Editing a minibinder against a site-specific integrase

The starting design was a 91-residue minibinder with four helices, set against a site-specific integrase from Betaproteobacteria.

Target sequence: MATTIKRAAVLRPGQISHLLRATDATSRFPERDALIILLGFGVGLRISETAQITAADVMFPDGRIRKEVSAREAITKGCRQRTVYFTSPKLIAALERYLAFRVEHDLGTTLAPARYRGMQPKLPLILSRKGYPYSLNRKVRTSAAGEKIDYWAADSLQAYVTKLYRDAGLKGASSHSGRRSFASRLIYRGADVETVSLLLGHQSIDDTLRYIEPSPAIMRRACEDVI

Starting binder: MKKPEEITEEDIEQIIDLFIEWKKEKDPGIDEDDALDQLLLMLENVSRRRKRARGEELEPNEEYDSLSEEEKEELAEEYEEFAEWFHENRQ

The binder's first, second and fourth helices laid nonpolar side chains against a helical stretch of the target that included Ile187, Val196, Leu199 and Leu200. Acidic residues around the start of the second helix paired with the target's Arg46, Arg179 and Arg180, while the third helix rested by the target loop carrying Arg80. All structures and outcomes here were computed, and none was measured in an experiment. Each variant was made from the best design so far, called the template.

The first variant, Y79F/H87R, seemed to leave predicted affinity intact. In the fourth helix, binder Tyr79 had hydrogen bonded to the target backbone at Leu199 and Gln203. Phenylalanine, lacking the hydroxyl, simply rested against target Thr195 and Leu199. Binder Arg87 replaced the histidine's contacts with a bond to the backbone of target Gln203, which may have offset the loss. The template was unchanged.

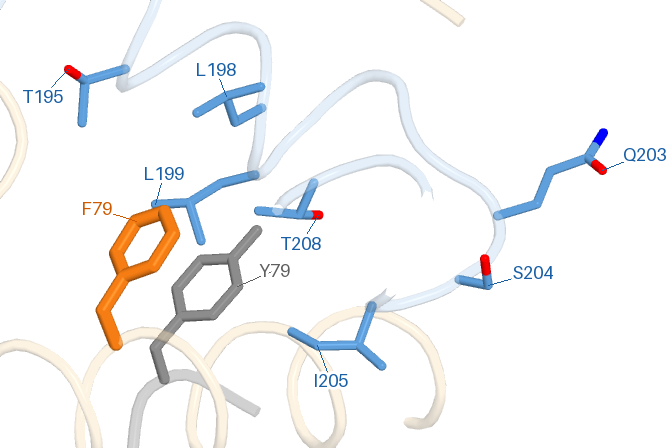
Y79F near target Thr195, Leu199 and Gln203, with the old side chain in gray, the new one in orange and target residues in blue. In every panel, a dashed line is a polar contact in that particular model; a bond that most other predictions lack is treated as absent in the text.

Following I7V/E84D, the binder was predicted to bind more tightly. In its opening loop, Val7 kept contact with target Val196 and Ser197, gained Val193 and let go of Leu200 and Arg221. In the fourth helix, the shorter Asp84 hydrogen bonded to target His202, which the glutamate had only grazed. Either edit could explain the gain, and both entered the template.

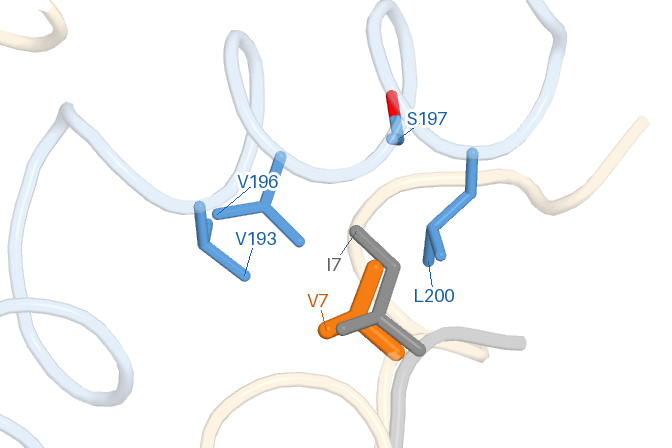
I7V beside target Val193, Val196, Ser197 and Leu200.

With V7I/Y79F, computed binding came out weaker than for the template. The restored binder Ile7 lost touch with target Val193, and Phe79 again gave up the tyrosine's bonds to the target backbone. Both losses were plausible costs, though the pairing left their shares unknown. Neither edit was kept.

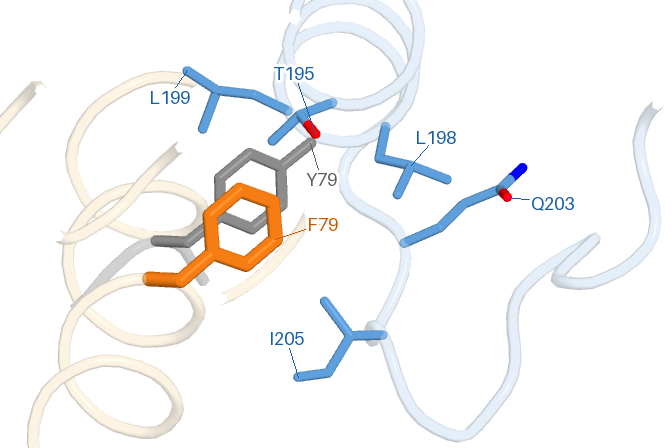
Y79F among target Thr195, Leu199, Gln203 and Ile205.

S66W appeared to leave modelled affinity where it was, and was not adopted. Ser66, in the binder's third helix, had hydrogen bonded to target Arg80, whereas tryptophan found no lasting partner. Binder Glu63 and Glu71 also parted from that arginine, suggesting that this patch contributed little.

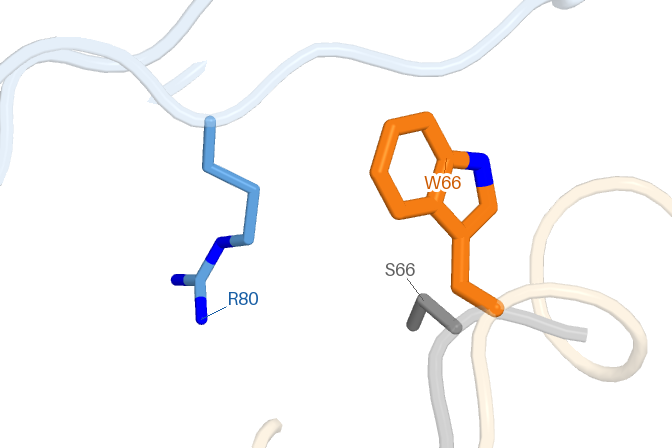
S66W next to target Arg80.

After R54F/S66Q, the binder was expected to hold the target less tightly, so the template stood. Arg54, in the second helix, had formed a salt bridge with target Glu194, and phenylalanine offered only a contact with target Ile212. Binder Gln66 bonded to the backbone of target Gln81 in place of Arg80. Since position 66 had tolerated tryptophan, the lost charge pair was the likelier cause.

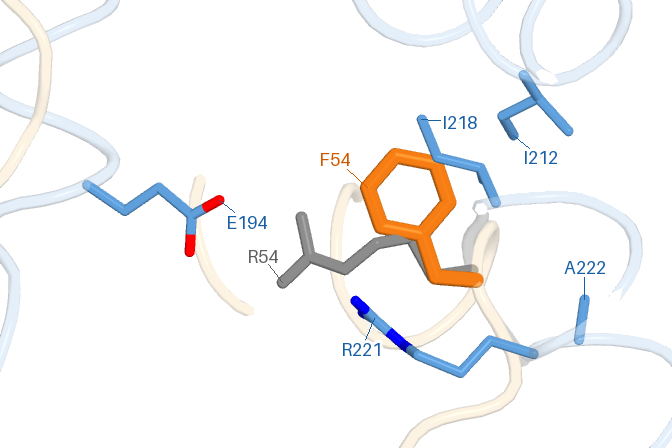
R54F with target Glu194, Ile212 and Ile218.

With L36W, predicted binding fell below the template's. Leu36, in the binder's second helix, had fitted against target Arg179, Arg180 and Ala183. Tryptophan kept the arginines but traded Ala183 for His176, perhaps because its broad ring could not settle where leucine had. Leucine stayed.

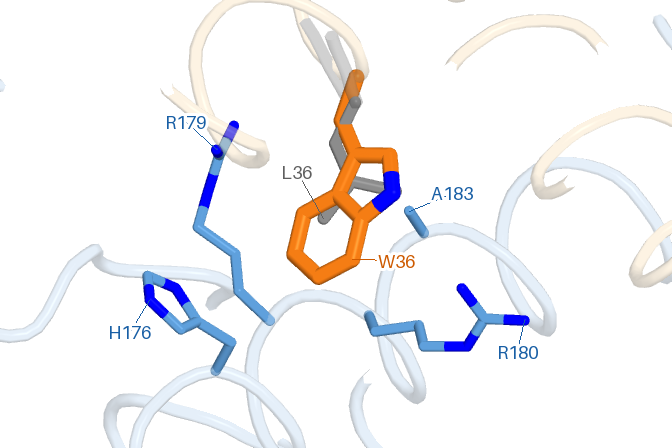
L36W among target His176, Arg179, Arg180 and Ala183.

I20Q seemed to make no real difference to computed affinity. Ile20, in the binder's first helix, had only brushed target Arg180, and glutamine hydrogen bonded to it. Such a bond may barely repay the cost of pulling polar groups away from water. The edit was not carried forward.

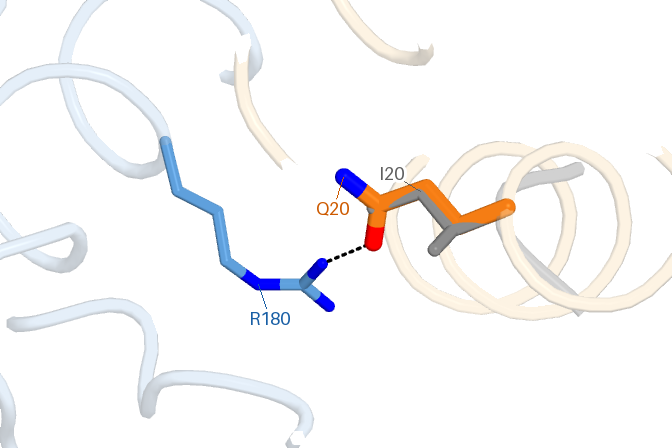
I20Q beside target Arg180.

Following I20M/F82L, the modelled binder bound less tightly, and both edits were dropped. Its Met20 made no stable contact, while Leu82 in the fourth helix touched target Leu199 as phenylalanine had. Nearby, binder Tyr79 lost its bond to Leu199 and Asp84 its bond to target His202. Other bonds formed, but the smaller residue may have unsettled this helix.

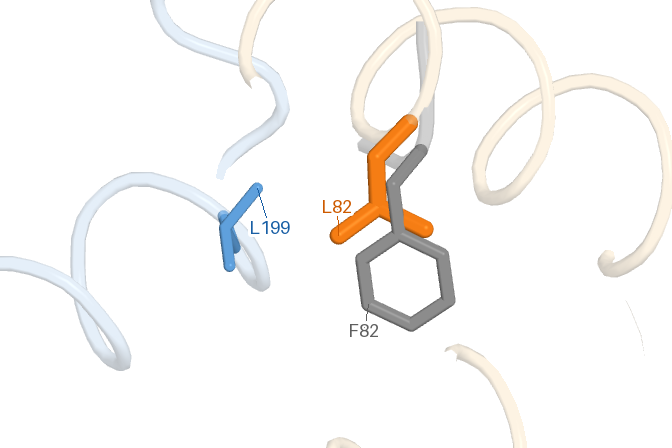
F82L against target Leu199.

With M1Q/L43S, binding was computed to be weaker than for the template, which stayed in place. Binder Met1 had lain against target Gly201 and Gln203, and glutamine scarcely reached the glycine. In the second helix, Leu43 had contacted target Ile187, Asp192 and Thr195. Serine hydrogen bonded to the aspartate and threonine but left Ile187, so the new polar bonds may have been poor compensation for lost nonpolar contact.

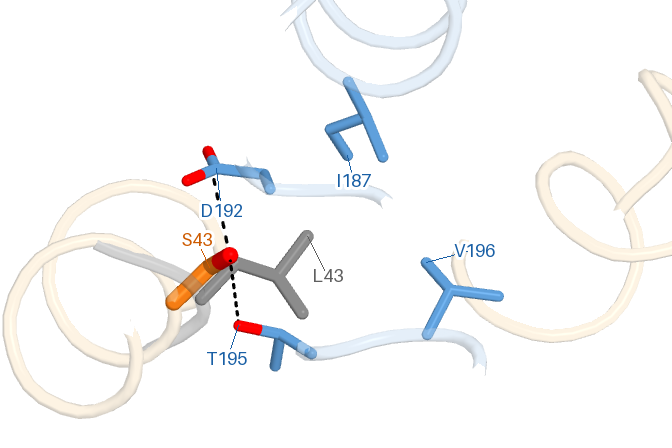
L43S with target Ile187, Asp192 and Thr195.

L36F/D37E appeared to diminish predicted affinity and was set aside. Binder Phe36 kept only target Arg180 among the leucine's partners. Next to it, the longer Glu37 retained a salt bridge to target Arg179 but exchanged Arg46 for Arg82. The result fitted the earlier hint that rings suited position 36 poorly, although the shifted acid could also have mattered.

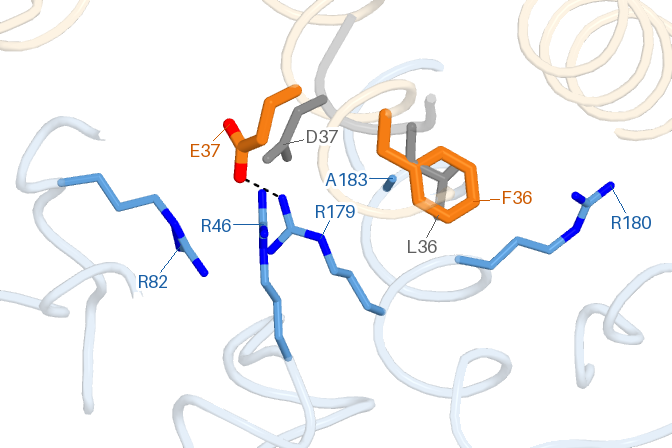
L36F and D37E near target Arg46, Arg82, Arg179 and Arg180.

Following R50L, the binder was predicted to grip the target more tightly. Arg50, in the second helix, had formed a salt bridge with target Glu194 and touched Leu198. Leucine gave up the charge but nestled against both residues and target Ile212 as well. This partly nonpolar surface apparently suited a compact hydrophobic side chain better than a long, charged one. Leu50 joined Val7 and Asp84 in the template.

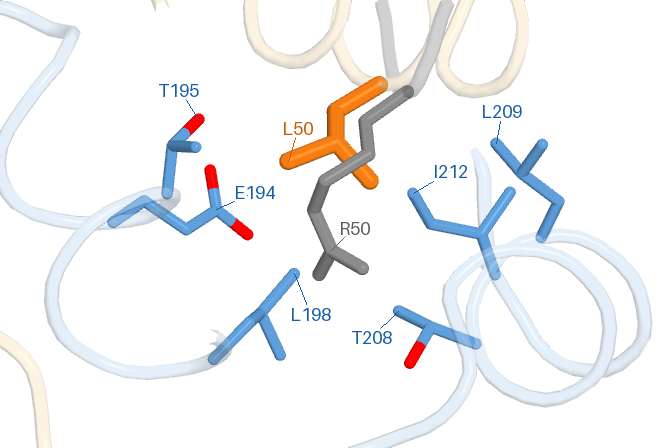
R50L among target Glu194, Leu198 and Ile212.

With I15Y/L67E, modelled binding came out far weaker, and the variant was discarded. Ile15, in the binder's first helix, had sat against target Val196, Leu199 and Leu200. Tyrosine lost Leu200, and binder Val7 and Ile12 both came away from Val196, as though the large polar ring had wedged the surfaces apart. Glu67, in the loop after the third helix, gained a salt bridge to target Arg80, but its own effect could not be separated.

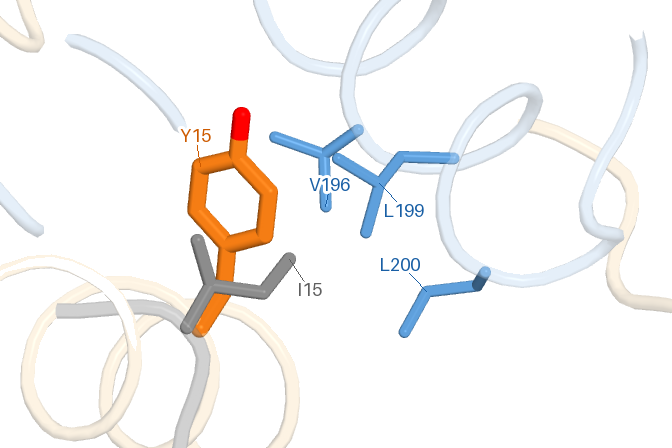
I15Y against target Val196, Leu199 and Leu200.

P4K/I16W seemed to lower computed affinity and was not kept. In the binder's opening loop, Lys4 touched target Val193 and Glu194, where proline had met Glu194 and Ser197. In the first helix, Trp16 lay against target Arg180 instead of Ser184, and binder Leu36 lost that arginine. A looser loop or crowding by the ring could have been responsible.

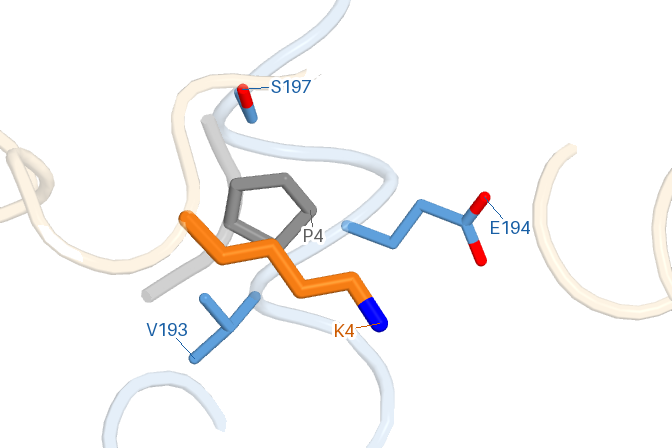
P4K beside target Val193, Glu194 and Ser197.

After E62P, the binder was expected to bind about as tightly as the template, which was retained. Glu62, in the third helix, had hydrogen bonded to target Ser70 and Thr83 and leaned on Gln81 and Arg82. Proline kept only a glancing contact with Thr83, further suggesting that this edge of the interface bore little load.

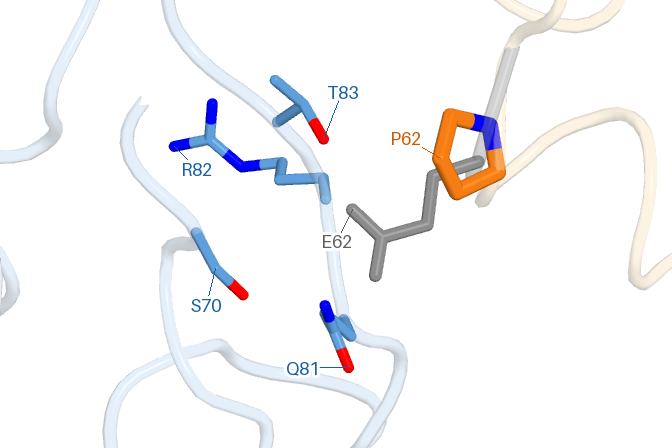
E62P near target Ser70, Gln81, Arg82 and Thr83.

With R54V, predicted binding was weaker than for the template. Binder Val54 still bonded through its backbone to target Ser215, but lost the salt bridge to Glu194 and the contact with Ile212. Binder Ser47 also lost its bonds to target Asp192 and Thr195. Both variants lacking Arg54 had now fared worse, so its reach and charge probably mattered. The arginine stayed.

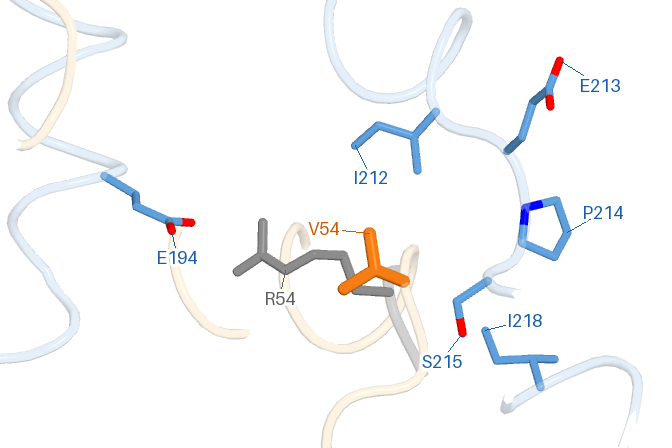
R54V with target Glu194, Ile212 and Ser215.

F82Y appeared to preserve modelled affinity and left the template as it was. Binder Tyr82 lay against target Leu199 just as phenylalanine had. The added hydroxyl found no partner on the target, so the shared ring presumably did the work.

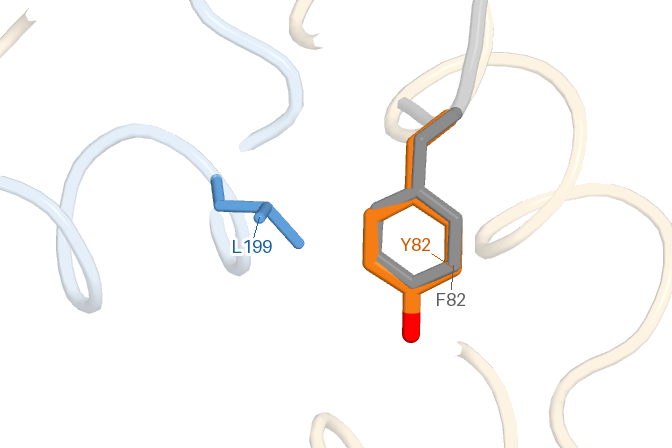
F82Y against target Leu199.

Following I12V/I15V, the binder was computed to bind more tightly, and both edits were kept. Each removed one carbon from a side chain in the first helix. Val12 still met target Ser184, Ile187 and Tyr188 but left Val196, while Val15 kept target Leu199 and left Val196 and Leu200. Binder Ile16 gained target Ile187. The helix may have seated more comfortably, but the contacts alone did not explain the gain.

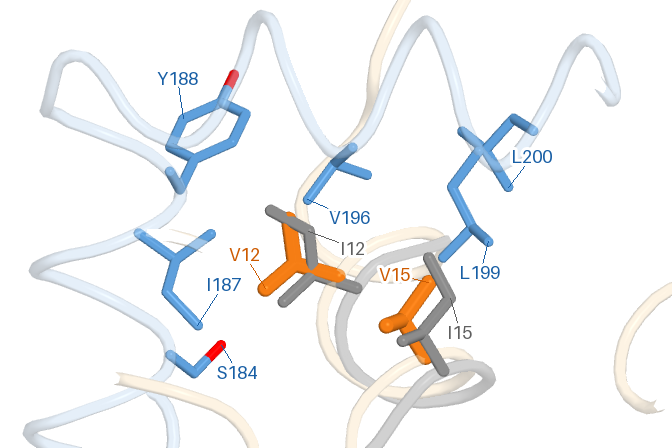
I12V and I15V with target Ser184, Ile187, Tyr188, Val196, Leu199 and Leu200.

That variant was the best overall. It carried I7V/I12V/I15V/R50L/E84D, and its predicted binding was far better than the starting design's, with a confidently modelled interface.

Final binder: MKKPEEVTEEDVEQVIDLFIEWKKEKDPGIDEDDALDQLLLMLENVSRRLKRARGEELEPNEEYDSLSEEEKEELAEEYEEFADWFHENRQ

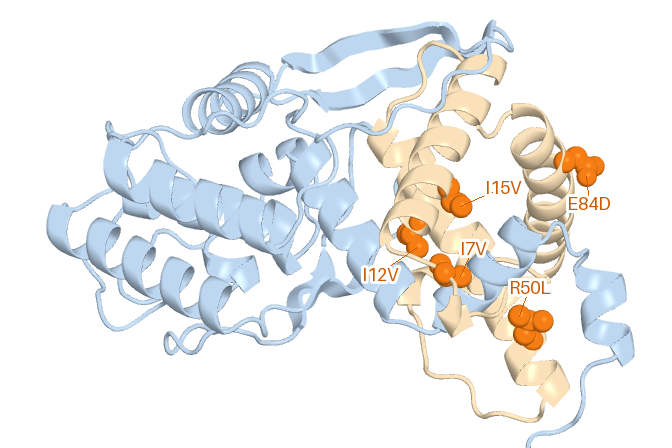
The whole final complex, with the target in pale blue, the binder in pale orange and side chains that differ from the start as orange spheres.

Against this target, the predictions favored compact nonpolar side chains facing the helical surface from Ala183 to Leu200. On the binder, that meant valine at 7, 12 and 15 and leucine at 36, 43 and 50, with aromatic rings at 79 and 82 beside target Leu199. The leucines at 36 and 50 were supported by single edits, whereas the valines were only ever changed alongside another edit.

Around that core, the favored design kept binder Glu32, Asp33, Asp34 and Asp37 against the target's arginines, binder Arg54 against target Glu194, and binder Asp84 against target His202. The third helix's contacts near target Arg80 looked dispensable. The predictions argued against a bulky ring at binder position 36 and against removing Arg54. Less certainly, because those edits came in pairs, they also disfavored large rings at 15 and 16, leucine at 82 and a small polar residue at 43.